# Reading the interface between a minibinder and a phosphate phosphatase

The target is a phosphate phosphatase from Pseudomonadota, possibly a single domain of it: MGKNQNVAKRNGVEQLTPARALIAELVRRYWVLGMECSLLEIQKLAWLLERAIERAGLPSLDLRFAPHKYGPYADRLRHLLDGLDGSYLHCHKRISDADPLDVIWFDDAHKTQVQTYLKTQARAYEPALNATAALIDGFESPFGMELLATVDWLLAREHVAPTVTAVREGLRHWRGGPQAAARKNRLFDDRALAYALERLSAVPATP

The starting design is a 70-residue minibinder: MSNLSKKTREKLIKLAKRLLNNGLIKGRPNYHIAAAYAEDAKEESGLSDDEYEFLMQYIEDYIKEEKKKQ

Predicted structure:
Amino acid sequence: MGKNQNVAKRNGVEQLTPARALIAELVRRYWVLGMECSLLEIQKLAWLLERAIERAGLPSLDLRFAPHKYGPYADRLRHLLDGLDGSYLHCHKRISDADPLDVIWFDDAHKTQVQTYLKTQARAYEPALNATAALIDGFESPFGMELLATVDWLLAREHVAPTVTAVREGLRHWRGGPQAAARKNRLFDDRALAYALERLSAVPATP
Amino acid sequence: MSNLSKKTREKLIKLAKRLLNNGLIKGRPNYHIAAAYAEDAKEESGLSDDEYEFLMQYIEDYIKEEKKKQ
């Protein structure tokens, strides 16, 4: 019979959603590579995942990204992370209080639960998850993730031409604000922009 | 003159390594990128002057040693 339903709930399996499972798995994969993952990086991972989901024609996670200081940012993702805090994800402080570079890690006790969910309830999202992992290969750092996500935002949402000149002009008008725009122009030289554009050119730019 | 605990120094070294990886250009650390994110960390996380000095010294020393390998 179903006498042990309360026991199953304490393991978090019944609280997973496609968004929760996909984000937790991206954080887990980041750590498997030997790389610490910060809040900044998770926000950019989630943005790039949403883009991969969009390209695959899959149902959106509806995170509603907007431009902020470090690139695309979603308040809904912040709330999702708060819900995972202390179960699937951990931080040395409350995730709601985390600064951009504070480290967030996956709880290995829940690996099987996440992977089972991904192979069943969220199976349709597997190509988008894998495409995201492939896209970010070699960019696993706050700089690399901010760079990729910022350039991708300009191409996809601001419809900037895929050239260094056009992207640099887009950075000058970064809608996250004039201080963020100035910072990005100082931080991203032409070589960095070209590097990001090259990586993104291997992925279809269309919706 | 470091008043930092061993635990704090280990935390800062891990951060420095992340920022040095963050500063990679064609697989090589970039001081100016690492320094920019170290400044962000000081402003956002409230690092003490001693903590920031330690972090920056580690980054500078790492870059100096990497240049010798070239």

The site includes a hydrophobic patch around target P142, F143 and L187, along with acidic residues (E36, E41, D99, D102, E146) and basic ones (K69, R183, R186). The binder meets it with helix 1, helix 2 and the loop between them. All structures and binding effects here are model predictions, so experiments might show something different.

Each trial makes one substitution in the reference, meaning the best design so far. Initially, that is the starting design.

## Trial 1: L to F at position 19

Binder L19, in helix 1, only grazes target L101. Predicted binding under this substitution is severely impaired. The variant cannot be placed reliably on the target. So slight a contact does not explain the loss, though leucine may matter to the binder's own packing.

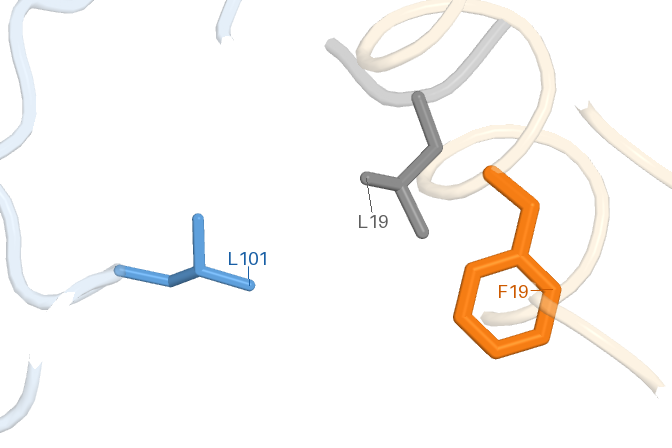
L to F at position 19 near target L101, with the old side chain gray, the new one orange and target residues blue. Only one of the repeated predictions is pictured each time, with dashes for its possible hydrogen bonds; the text follows the consensus of the predictions, so the two can differ.

## Trial 2: Y to R at position 37

Binder Y37, in helix 2, rests against target L101, P142, F143 and L187 and hydrogen-bonds to E146. Consider arginine here, which greatly worsens modelled binding. No dependable bound structure emerges. Arginine could in principle pair with target E146, but it probably suits the hydrophobic surroundings poorly.

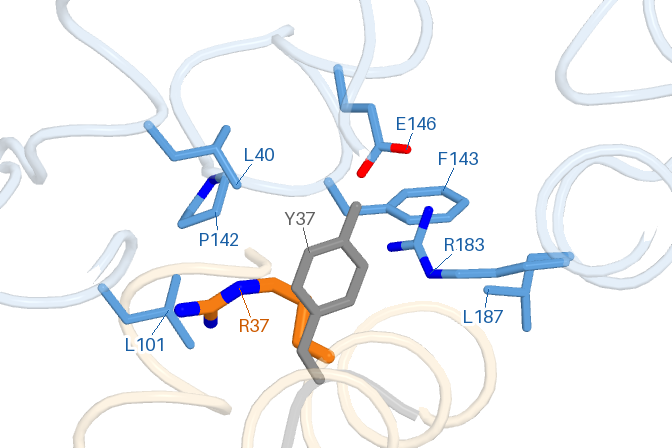
Y to R at position 37, with target P142, F143, E146 and L187.

## Trial 3: K to V at position 14

Binder K14, in helix 1, makes marginal contact with target E36. Introduced here, valine gives a predicted affinity that is badly compromised. The binding mode is uncertain, and the contacts offer little explanation. Valine's low helix propensity may contribute.

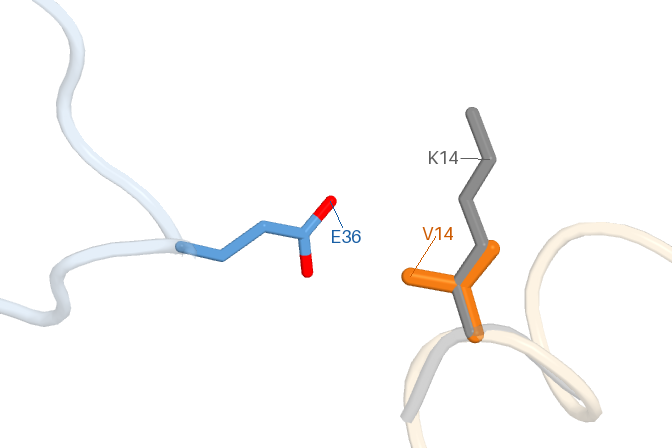
K to V at position 14 near target E36, with the variant overlaid on the reference pose.

## Trial 4: I to M at position 33

Binder I33, in helix 2, lies against target F143 and L187. Computed binding with methionine is sharply impaired, and the new contacts cannot be trusted. Both residues are hydrophobic, so isoleucine's compact, branched shape may be what counts.

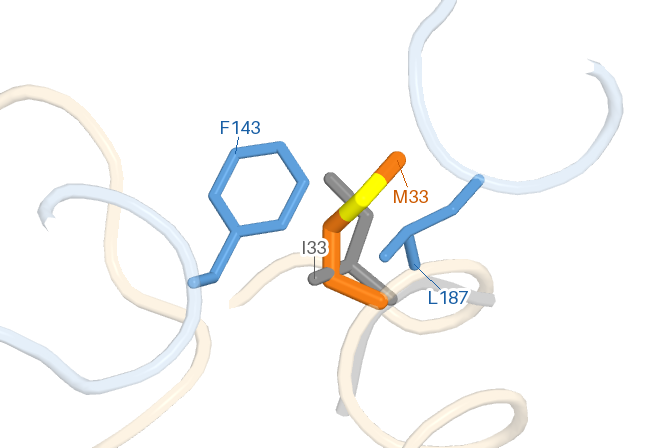
I to M at position 33, with target F143 and L187.

## Trial 5: R to L at position 18

Binder R18, in helix 1, forms salt bridges with target E36 and E41, leans on E36 and V103, and hydrogen-bonds to the L101 backbone. Consider leucine, which is expected to worsen binding. The variant's placement is unresolved, but leucine can supply neither charge nor side-chain hydrogen bonds, a likely reason.

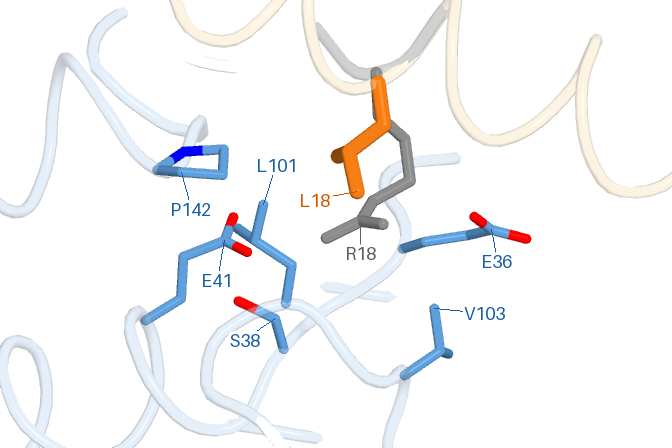
R to L at position 18, overlaid on the reference pose, with target E36, E41, L101 and V103.

## Trial 6: L to P at position 19

This substitution replaces the binder leucine that brushes target L101. Proline gives a far lower predicted affinity, with no credible docking. It lacks the amide hydrogen needed for helical hydrogen bonding and plausibly distorts helix 1.

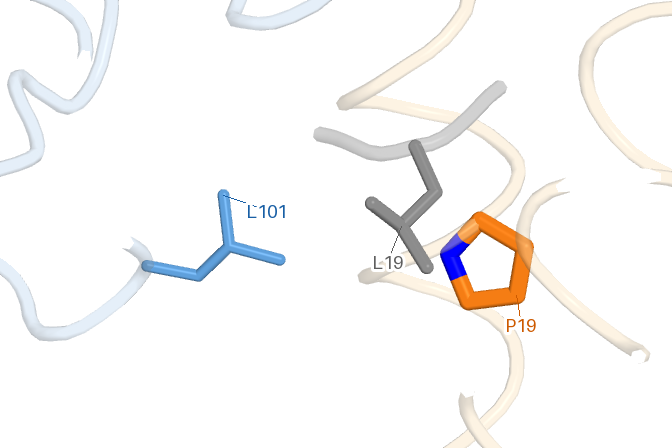
L to P at position 19, beside target L101.

## Trial 7: E to V at position 44

Binder E44, in helix 2, forms a salt bridge with target K69 and touches P100. Modelled binding under this substitution is heavily impaired, and the complex is poorly defined. Valine removes the charge and is less comfortable in a helix, either of which could be responsible.

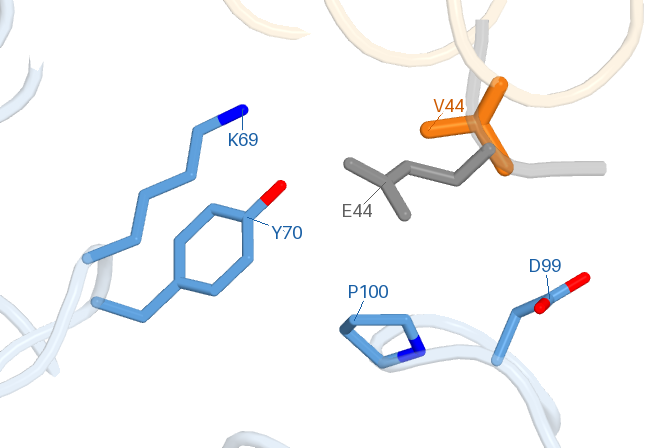
E to V at position 44, with target K69, Y70, D99 and P100.

## Trial 8: D to K at position 40

Binder D40, in helix 2, pairs with the positive charges of target K69 and R183 and sits against Y70. Consider lysine, which makes predicted binding much worse. No reliable arrangement is found. Reversing the charge probably turns attraction into repulsion.

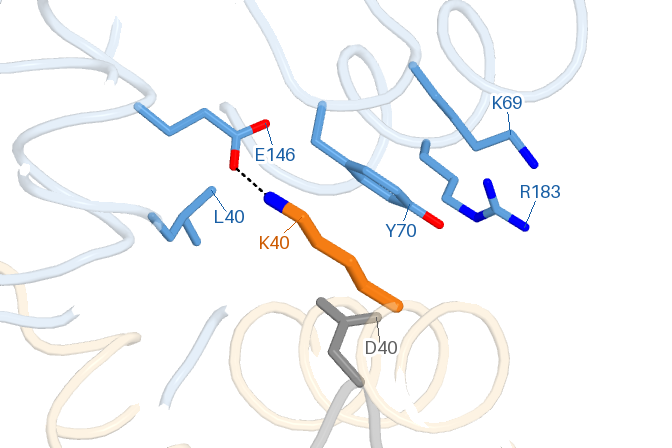
D to K at position 40, with target K69, Y70 and R183.

## Trial 9: N to K at position 22

Binder N22, in the loop, nestles against target P142 and F143. Introduced here, lysine gives a computed affinity that is severely compromised. Its contacts remain uncertain, but a long, charged side chain may fit badly against these nonpolar rings.

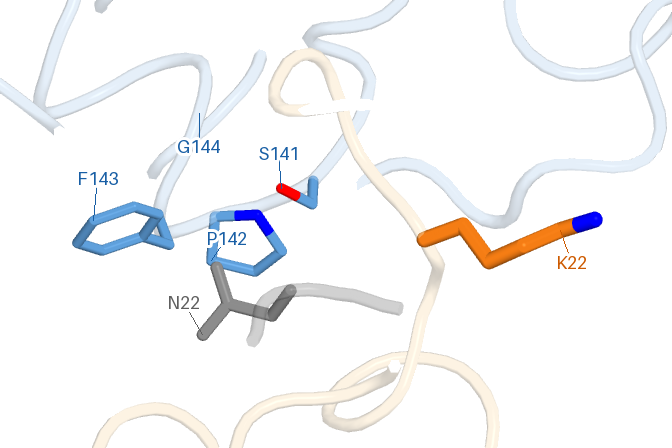
N to K at position 22, overlaid on the reference pose, with target S141, P142, F143 and G144.

## Trial 10: R to K at position 18

Binder R18 engages target E36, E41, V103 and the L101 backbone. Predicted binding with lysine is impaired, and the binder has no well-defined position. Positive charge alone seems insufficient: arginine's longer reach and flat guanidinium group probably let it serve several partners at once.

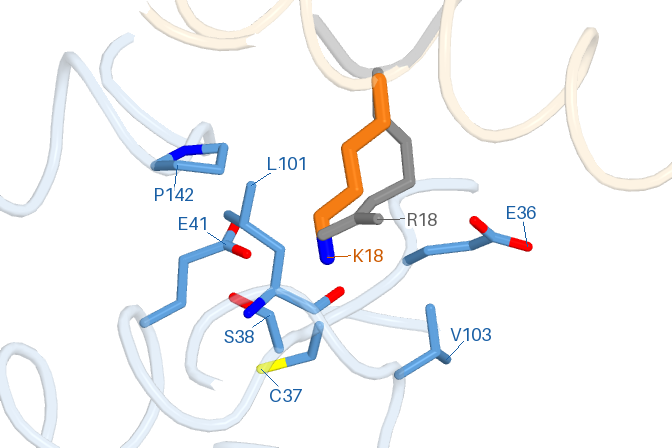
R to K at position 18, overlaid on the reference pose, with target E36, E41, L101 and V103.

## Trial 11: Y to N at position 37

Binder Y37 covers the hydrophobic patch while reaching target E146. Consider asparagine, which is expected to weaken binding greatly. The bound geometry is unclear, but this small polar residue is probably too short to do either job.

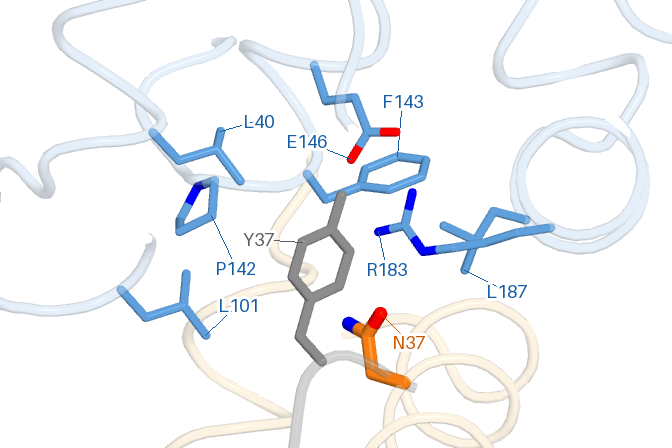
Y to N at position 37, with target P142, F143, E146 and L187.

## Trial 12: L to R at position 19

Binder L19 has only its glancing contact with target L101. Arginine gives a much poorer modelled affinity and no trustworthy complex. An aromatic residue, proline and a charged residue have now all fared badly here, suggesting a structural role for leucine that its target contact does not reveal.

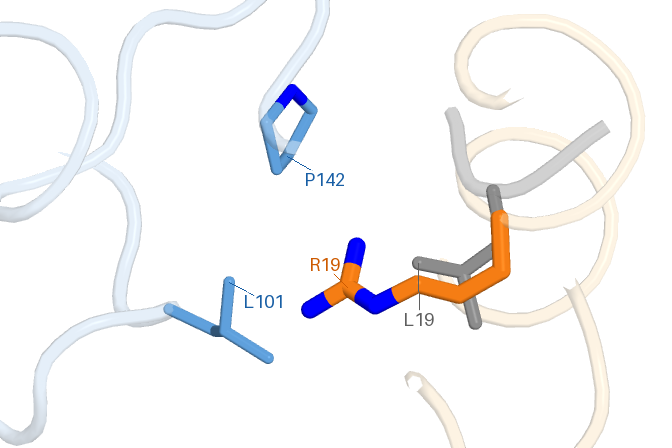
L to R at position 19, with target L101 and P142.

## Trial 13: Y to M at position 37

Binder Y37 combines nonpolar packing with a hydrogen bond to target E146. Computed binding with methionine is impaired, though less than with arginine or asparagine. The placement is again doubtful. Methionine may retain some hydrophobic contact while lacking the ring and hydroxyl.

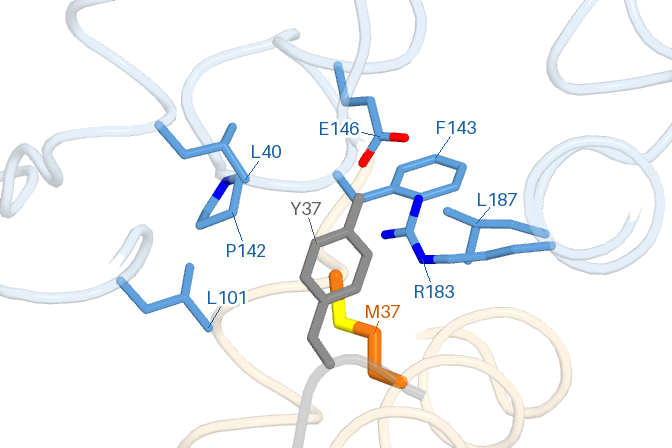
Y to M at position 37, with target P142, F143, E146 and L187.

## Trial 14: A to I at position 36

Binder A36, in helix 2, scarcely reaches target L187. Consider isoleucine, which greatly improves predicted binding. It packs against target R186 and L187, and binder H32 gains a hydrogen bond to the target R186 backbone. The larger side chain probably fills space that alanine leaves empty; even an arginine offers a nonpolar stem to lean on. This variant becomes the reference.

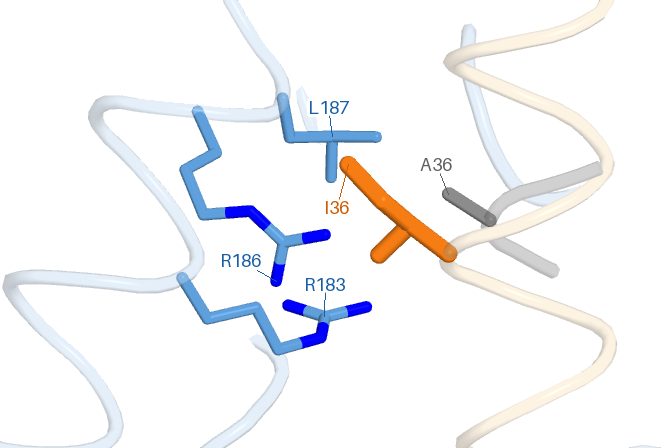
A to I at position 36, with target R183, R186 and L187.

## Trial 15: I to W at position 25

In the new reference, binder loop residue I25 contacts target F139, F143 and G144. Introduced here, tryptophan gives a predicted affinity that is compromised.

It keeps those partners and adds target L147 and Y195, but the binder shifts. Binder N22 gains contacts with target L101, P142 and the F143 backbone. Meanwhile, binder R18 loses its packing against target E36 and its salt bridge to E41, and binder I33 leaves target L187. The bulky ring seems to buy local contact at the expense of the overall fit, and it is not kept.

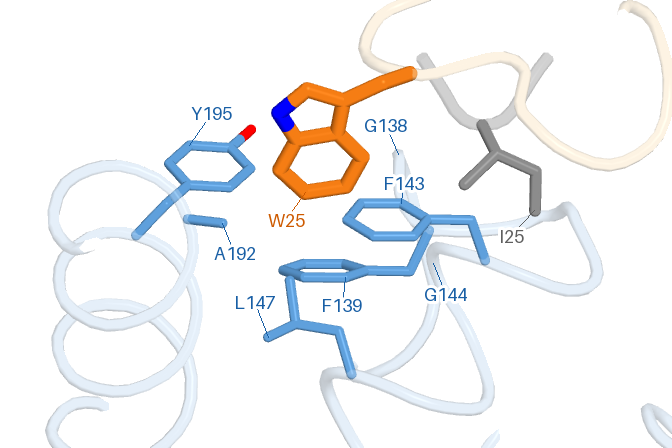
I to W at position 25, with the reference binder overlaid on the new pose, near target F139, F143, L147 and Y195.

## Trial 16: R to F at position 18

In this reference, binder R18 has its earlier partners plus a hydrogen bond to target S38. Modelled binding with phenylalanine is impaired. The ring lies against target E36, S38 and P142, while the binder's N22 backbone and E44 gain hydrogen bonds to target S141 and Y70, respectively. These apparently cannot replace arginine's salt bridges and hydrogen bonds, and the reference stands.

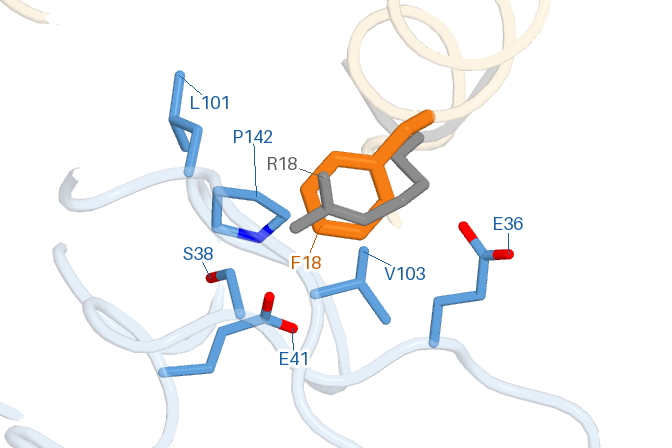
R to F at position 18, with target E36, S38, E41 and P142.

## Trial 17: Y to H at position 37

Binder Y37 now sits against target P142, F143 and L187 and hydrogen-bonds to E146 and the P142 backbone. Consider histidine, which makes computed binding far worse.

It retains only the contact with target F143, and the binder moves. Binder N22 gains packing against target P142 and binder E44 a hydrogen bond to target Y70, but binder R18 loses its packing on target E36 and its salt bridge to E41. The smaller, more polar ring probably cannot span the patch. Tyrosine stays.

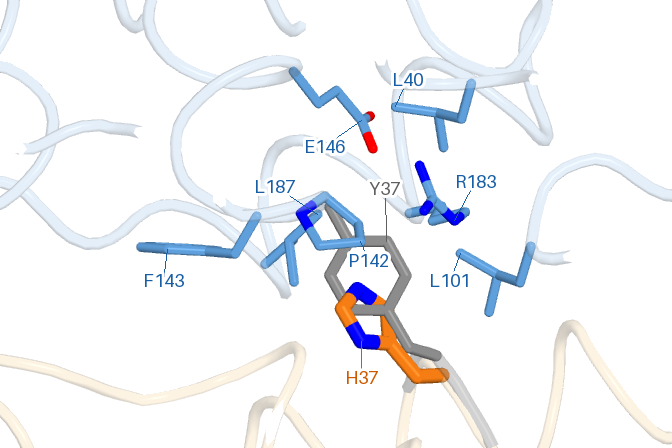
Y to H at position 37, with target P142, F143, E146 and L187.

## Trial 18: S to R at position 45

Binder S45, in helix 2, hydrogen-bonds to target D99. Introduced here, arginine gives a predicted affinity that is improved.

It lies along target D99, forms salt bridges with D99 and D102, and hydrogen-bonds to the L101 backbone. Binder E44 trades its salt bridge with target K69 for a hydrogen bond to Y70 and packing against D99. A long, positive side chain plausibly complements this acidic loop better than serine does. The substitution is kept.

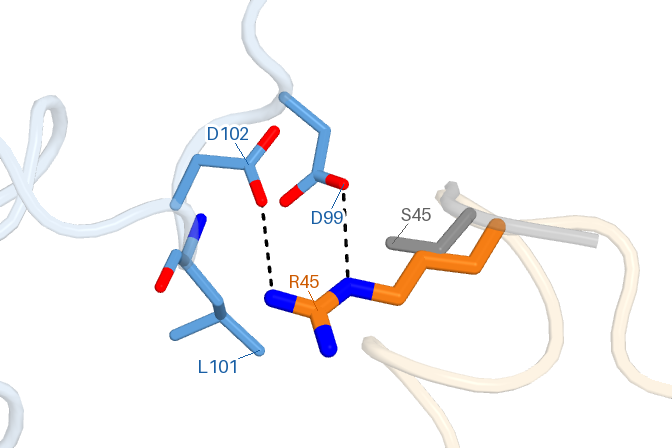
S to R at position 45, with target D99, L101 and D102.

## The resulting design

The best design combines A to I at position 36 with S to R at position 45. It ranks far above the start, and its interface is predicted with confidence.

Its sequence is: MSNLSKKTREKLIKLAKRLLNNGLIKGRPNYHIAAIYAEDAKEERGLSDDEYEFLMQYIEDYIKEEKKKQ

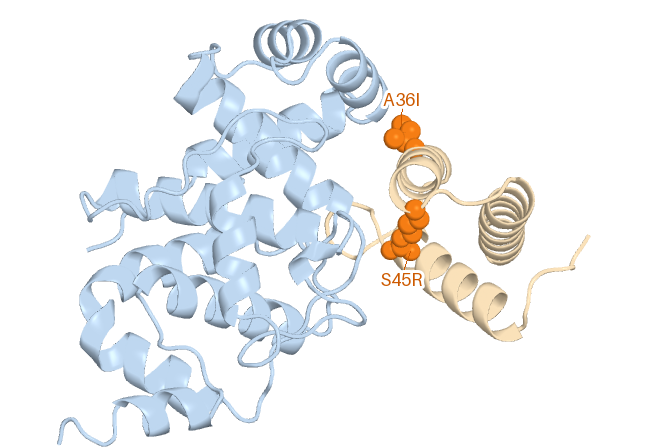
The whole final complex, with the target pale blue, the binder pale orange and the side chains that differ from the start as orange spheres.

## What this target wants from a binder

Around target P142, F143 and L187, the predictions favor closely fitted hydrophobic side chains: isoleucine at binder positions 33 and 36, and tyrosine at 37, whose hydroxyl can also reach target E146. In the binder loop they prefer asparagine to lysine at 22, and isoleucine to tryptophan at 25. In the final model, binder I25 makes a backbone hydrogen bond with target G138, while binder L24, never varied, covers target F139, F143, L147 and Y195.

Elsewhere, they favor complementary charges. Arginines at binder positions 18 and 45 engage the target's acidic residues and its L101 backbone, while binder D40 pairs with target K69 and R183. Glutamate is preferred to valine at binder position 44, although its partners vary. Binder E39 and E43, both untested, form salt bridges with target R186 and K69, respectively.

The predictions disfavor reversing the charge at binder position 40, replacing binder R18 or Y37 even with similar residues, and adding loop bulk that displaces other contacts. They also favor keeping binder K14 and L19: a residue that hardly touches the target is not necessarily free to change.